Scientist: The target is a bacterial DUF86 domain-containing protein: MSPEVVKKKLESITNYLNDLLPYKKITFDEFMQKHYEIERILELLVTTASDIVFHMISDKGEPSPASYKAAFLRAGELKIISKKLSESLALSAGLRNILVHEYEELDYKIVHKSIPSAIKDFTAFIKKLS

The starting binder is a nanobody: QLQLVESGGGLVQAGGSLRLSCTASGSTRIMGWFRQGPGKEREFVAVITVAKGTKYYVDSVKGRFTISRDNAKNTLYLQMNSLKSEDTAVYYCAARALSEPRGPYYWGKGTRVTVSS

Predicted complex (target, then binder):
Amino acid sequence: MSPEVVKKKLESITNYLNDLLPYKKITFDEFMQKHYEIERILELLVTTASDIVFHMISDKGEPSPASYKAAFLRAGELKIISKKLSESLALSAGLRNILVHEYEELDYKIVHKSIPSAIKDFTAFIKKLS
Amino acid sequence: QLQLVESGGGLVQAGGSLRLSCTASGSTRIMGWFRQGPGKEREFVAVITVAKGTKYYVDSVKGRFTISRDNAKNTLYLQMNSLKSEDTAVYYCAARALSEPRGPYYWGKGTRVTVSS
């Protein structure tokens, strides 16, 4: 992945954050009207950030992680991002996996409550890697 | 394309009851009811997940409305009790298709509920 592609992916995360920001204080009732859109934004944030992290782990000569969750945790171990941020992003990857693959385990109250922390964590991710 | 057909709307006196039905043309993962009152934006009323049967309600209808689903008939219900004039709206059935895990809600044409005082 070229430095130009990494820069473009960071710009995409910024745009997804801008799309998510209006929902920072959304009520649960309003969330239930818009949860499809919010779920998609959260998925795109995790997927795009994990692509960057997979690339940076590979650049360090390290084995490819088996999952998005493992990638974020490994990024913390390798000091690509702080350990605290890596653990928070790993939780977001876990949520993304449920949204895509394990919809029967989805708790919409948990998704709603995740919005402020997702904004915080992906903002920190951009700042660290910019 | 998932198609949804509502029925059961009508005119009812305050304090009365109605039962709405919605039949889906295919398998769904989540189904629900939304409503649009006069001069208002459409709002969430109740949602049920198909696999686990988990139910969500807007606060204003808790204890009065019950969402349920009959798997054999592929039919969604909304039992509306203790109706108030504020419940007057067009009620829309909505669902996400099982075959489209990241797909949008599909919407019915709506059924009108009018609650007279």

Where do they meet?

Colleague: At a mostly helical site. The target offers nonpolar and aromatic side chains, including F28, M32, H35, Y36, Y103 and Y108, alongside acidic D29, E39, E43, E104 and E105. The nanobody covers these with its CDR loops and framework. All structures and outcomes here are computed predictions, with no binding measurements behind them. Numbering is sequential along each chain, not an antibody scheme.

Scientist: What does K52Y+R96N do to the binder?

Colleague: It is predicted to be damaging. K52 in CDR2 lies against target E104 and E105, while R96 in CDR3 forms a salt bridge with target E39. Both replacements are neutral, and the variant cannot be placed confidently, plausibly because attraction to the acidic surface weakens.

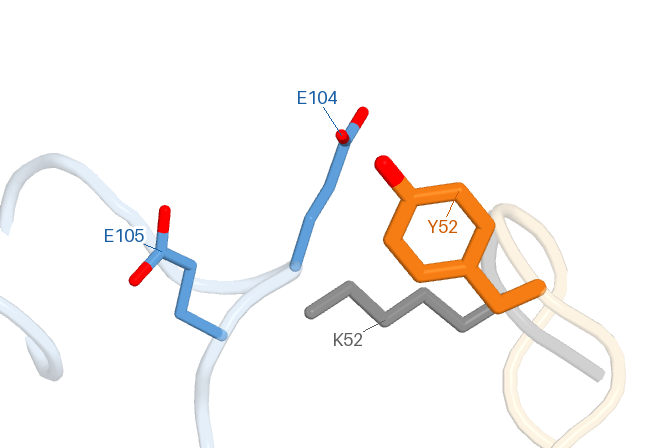
K52Y is overlaid on the earlier pose, with the old side chain gray, the new one orange and target E104 and E105 blue. Throughout, dashed lines are the polar contacts of just the one model drawn; the text follows the consensus of the predictions, so the two can differ.

Scientist: And K52Y+P104R?

Colleague: Predicted affinity falls, with no reliable binding geometry. Net charge is preserved, but the lysine leaves its acidic neighbors and CDR3 loses a proline resting on target Y36. Where a charge sits may matter more than the total.

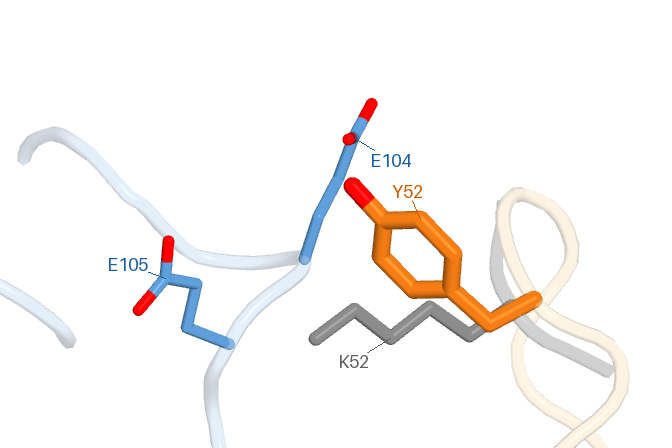
K52Y is superimposed on the earlier pose beside target E104 and E105.

Scientist: How about Y56T+R102G?

Colleague: The pair is predicted to be damaging. Y56, just past CDR2, touches target F28, M32 and Y108 and hydrogen-bonds to the Y108 backbone. R102 in CDR3 makes a salt bridge with target E43. Threonine is probably too short to replace tyrosine, and glycine has no charge, which may explain the uncertain placement.

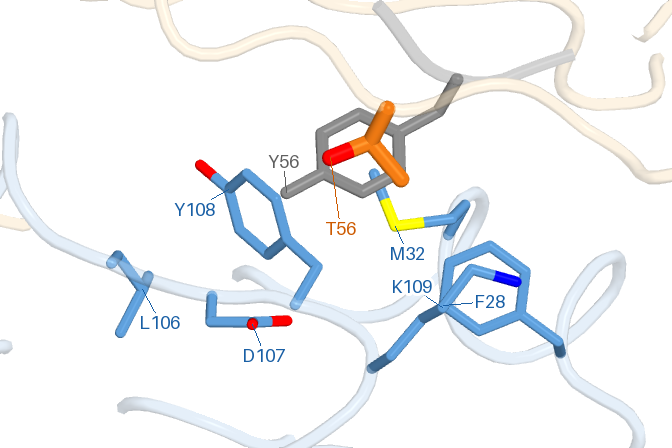
Y56T is shown with target F28, M32 and Y108.

Scientist: What happens with R29G+I30F in CDR1?

Colleague: Predicted affinity falls, and the orientation is unresolved. R29 leans on target Y103, and I30 on target Y108. Glycine removes the first side chain, while phenylalanine may crowd the second site. Either could be responsible.

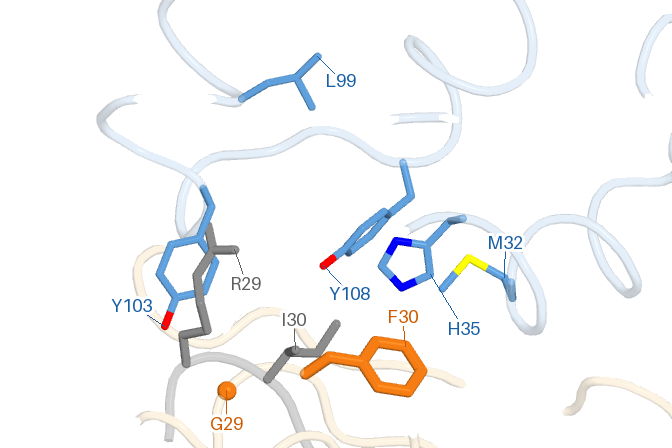
R29G and I30F appear near target H35, Y103 and Y108.

Scientist: And Y56Q+Y105R?

Colleague: This variant is predicted to be damaging. Y105 in CDR3 lies against target H35 and hydrogen-bonds to it, while Y56 covers the patch around target F28. Both replacements can donate hydrogen bonds, but no dependable complex emerges, perhaps because flexible chains substitute poorly for flat rings.

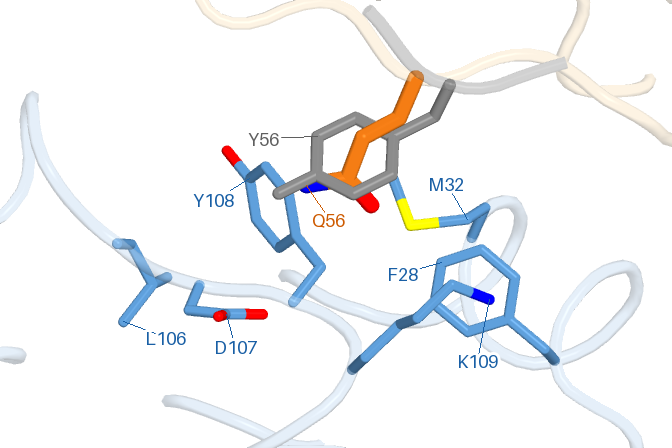
Y56Q is drawn beside target F28, M32 and Y108.

Scientist: What about Y56F+P104M?

Colleague: Predicted affinity falls, leaving the placement in doubt. Phenylalanine keeps the ring but lacks the hydroxyl for bonding to the backbone of target Y108. That suggests the hydroxyl matters, although methionine may also loosen the loop beside target Y36.

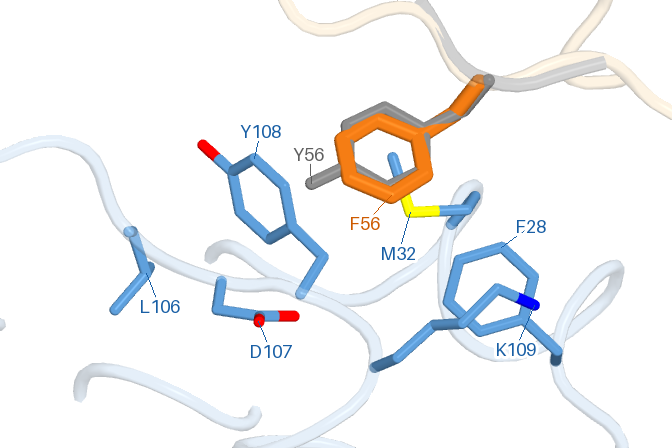
Y56F is seen with target F28, M32 and Y108.

Scientist: How does Y56H+G103M fare?

Colleague: It is predicted to be damaging, with no trustworthy arrangement. Histidine may not reach the backbone of target Y108 as tyrosine does. Binder G103 only grazes target Y36, so any cost there could reflect added bulk or altered loop shape.

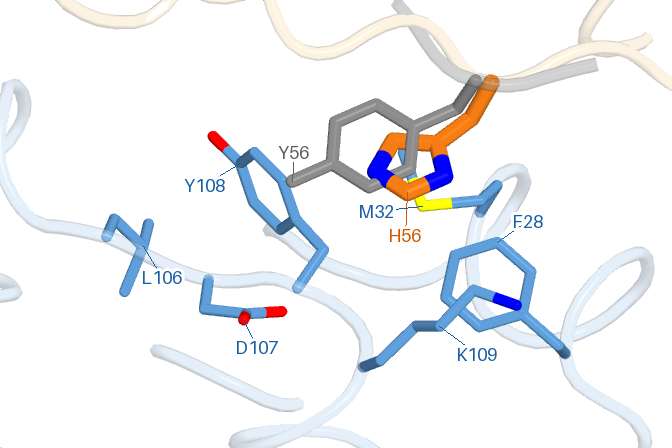
Y56H appears alongside target F28, M32 and Y108.

Scientist: And R29Q+K52P?

Colleague: Predicted affinity falls, and the binding mode is unclear. Glutamine shortens the side chain against target Y103. Proline removes the charge beside target E104 and E105 and could also distort CDR2.

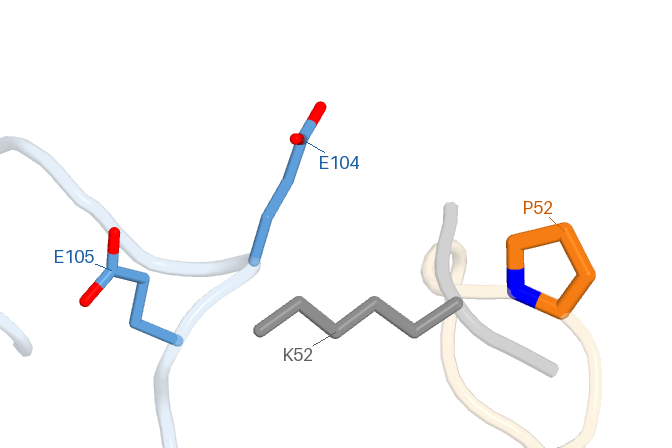
K52P is laid onto the earlier pose near target E104 and E105.

Scientist: What does K52D+G103R do?

Colleague: It is predicted to be damaging. Aspartate would put negative charge beside target E104 and E105, and arginine adds bulk near target Y36. Repulsion is plausible, but without a credible structure the new contacts are unknown.

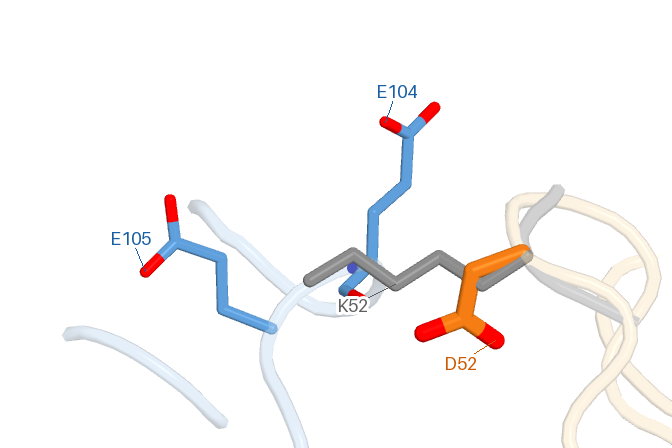
K52D is overlaid on the earlier pose with target E104 and E105.

Scientist: How about I30L+P104R?

Colleague: Predicted affinity rises, and this becomes the running best. L30 keeps the contact with target Y108, and R104 keeps that with target Y36, so the contacts don't explain the gain. Leucine's different branching may fit the ring better. P104R also appears in the unfavorable pairing with K52Y, so its own contribution is unclear.

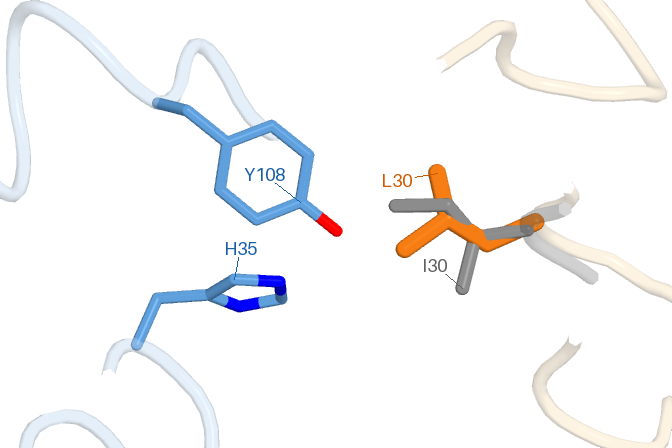
I30L is shown with target H35 and Y108.

Scientist: From there, what about R29W+R104W?

Colleague: The pair is predicted to be advantageous and is carried forward with L30. W29 still meets target Y103, and W104 reaches target H35 as well as Y36, although binder R102 loses its packing against target E43. Broad rings may suit these aromatic neighbors, but neither mutation can be credited alone.

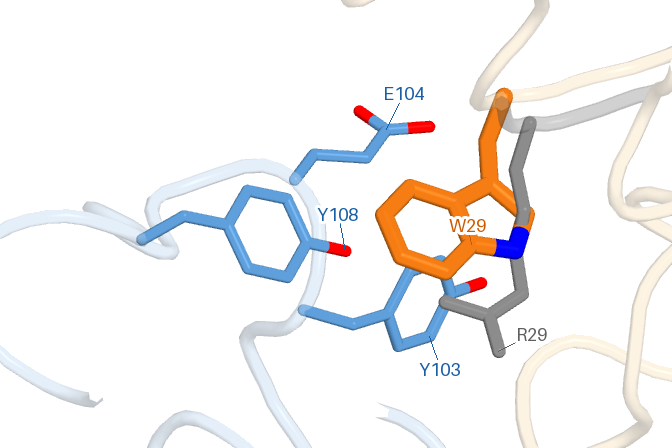
R29W is drawn with target Y103, E104 and Y108.

Scientist: And P101E+Y105D?

Colleague: Predicted affinity falls sharply, with no convincing placement. In the running best, P101 in CDR3 rests on target Y103, and Y105 engages target H35. Both rings give way to carboxylates, which probably pack poorly and are unwelcome near an acidic surface.

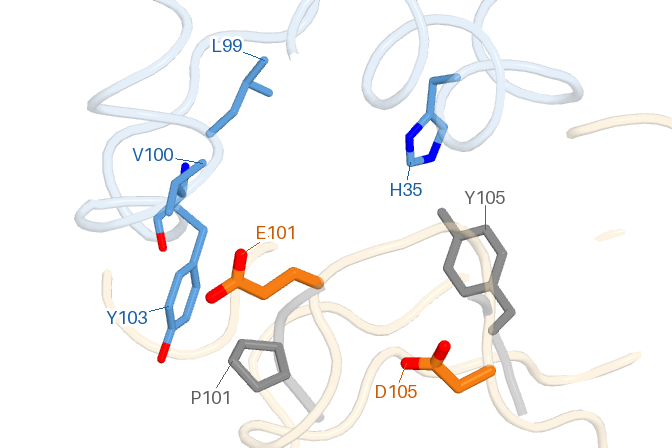
P101E and Y105D are superimposed on the earlier pose with target H35, L99, V100 and Y103.

Scientist: What happens with L30T+P101A?

Colleague: It is predicted to be strongly damaging, and the geometry becomes uncertain. Threonine offers target Y108 less nonpolar surface than leucine does. Alanine offers target Y103 less than proline and frees the backbone. Either change could weaken the fit.

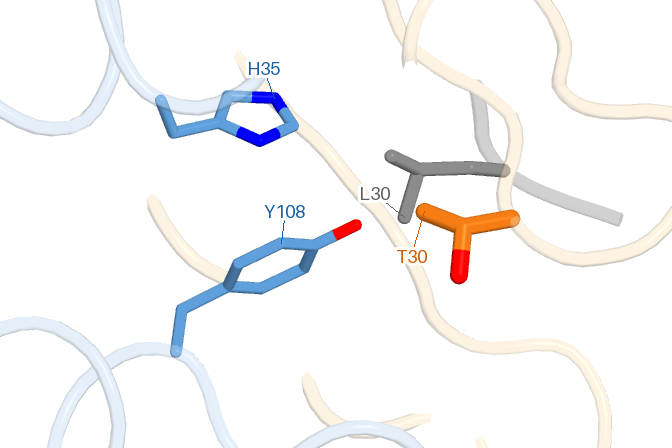
L30T appears beside target H35 and Y108.

Scientist: How does Y56M+W104S fare?

Colleague: Predicted affinity falls steeply, without a reliable pose. Methionine cannot reproduce tyrosine's ring against target F28 and Y108, or its hydrogen bond. Serine probably gives up much of tryptophan's coverage of target H35 and Y36.

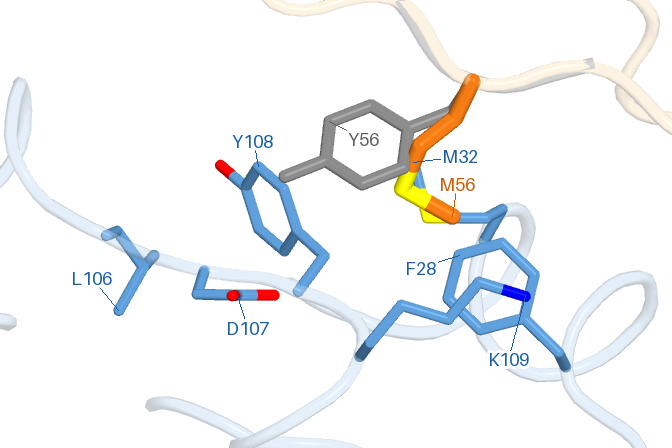
Y56M is laid onto the earlier pose near target F28, M32 and Y108.

Scientist: And W29I+W104P?

Colleague: This is predicted to be advantageous and becomes the running best. I29 keeps the contact with target Y103, while the restored P104 touches target Y36 but not H35. Elsewhere, binder F34 gains contact with target M32, binder R42 gains a backbone hydrogen bond to target Q33, and binder Y56 reaches target K109. Binder D59 also no longer sits close to the like-charged target D29. These scattered changes suggest that the whole nanobody settles differently.

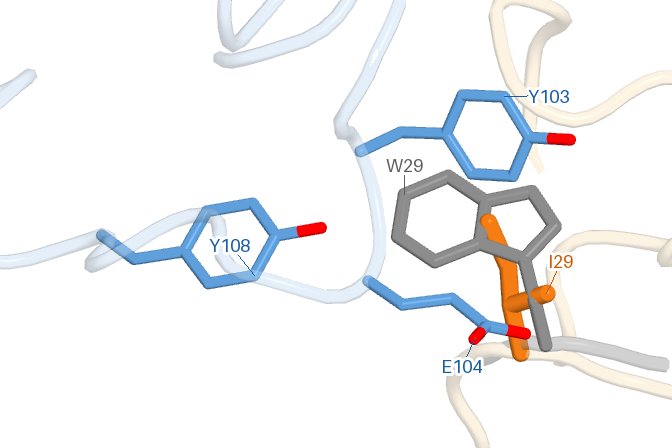
W29I is shown with target Y103, E104 and Y108.

Scientist: What does P101V+Y105S do?

Colleague: It is predicted to be severely damaging, leaving the orientation unsettled. In the running best, Y105 lies against target H35 and hydrogen-bonds to both H35 and the backbone of target M32. Serine keeps a hydroxyl but probably lacks the reach. Valine remains nonpolar near target Y103 but loses proline's backbone constraint.

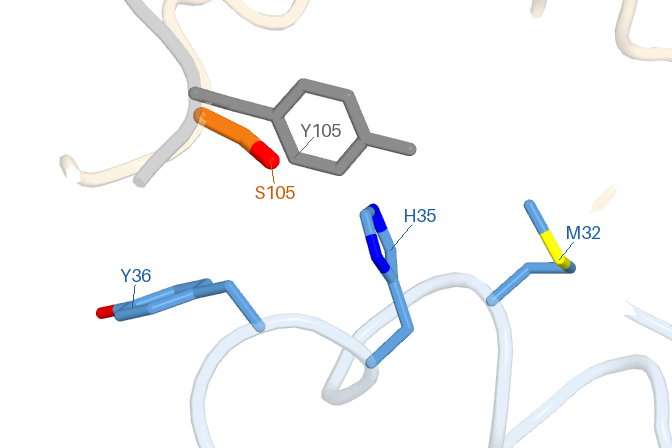
Y105S is drawn beside target M32, H35 and Y36.

Scientist: And I29F+Y105N?

Colleague: Predicted affinity falls markedly, and the complex is poorly defined. Asparagine is probably too short to bridge target M32 and H35 as tyrosine does. Since position 29 accommodates tryptophan against target Y103 in an earlier variant, Y105N is the likelier cause, though it isn't isolated.

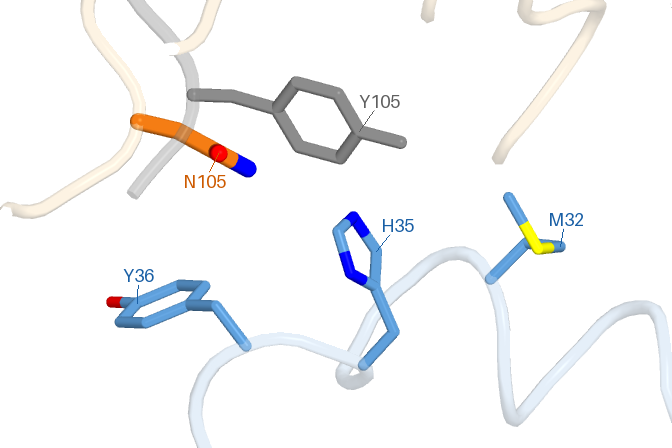
Y105N appears with target M32, H35 and Y36.

Scientist: Which design is best overall?

Colleague: The one carrying R29I+I30L relative to the start: QLQLVESGGGLVQAGGSLRLSCTASGSTILMGWFRQGPGKEREFVAVITVAKGTKYYVDSVKGRFTISRDNAKNTLYLQMNSLKSEDTAVYYCAARALSEPRGPYYWGKGTRVTVSS

Its predicted affinity is far above the starting design's, though its modelled interface is only moderately confident.

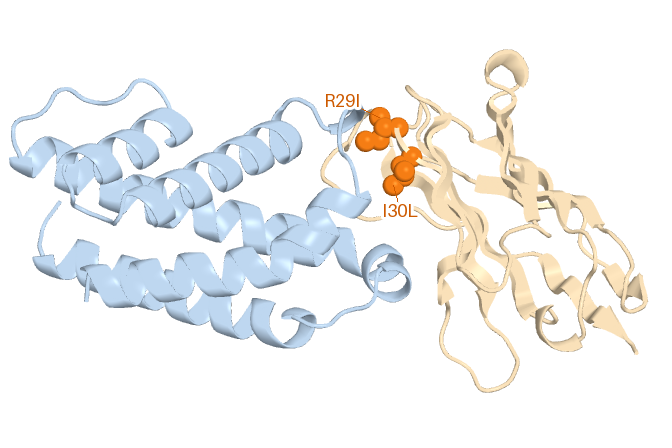
The final complex shows the target pale blue and the binder pale orange, with R29I and I30L as orange spheres.

Scientist: So what does this target want from a binder?

Colleague: The predictions favor branched nonpolar side chains in CDR1, with I29 against target Y103 and L30 against target Y108. They favor tyrosines at binder positions 56 and 105, combining ring contacts with hydrogen bonds. Binder P101 and P104 rest on target Y103 and Y36, though improved variants also carry arginine or tryptophan at 104. Framework F34, F44 and V47 cover target M32. Positive K52, R96 and R102 on the binder pair with target E105, E39 and E43, respectively.

The predictions argue against removing those charges, adding acidic residues at the interface, replacing either tyrosine or P101, or putting phenylalanine or threonine at binder position 30. Because every variant changes two residues together, each single-position preference remains an inference.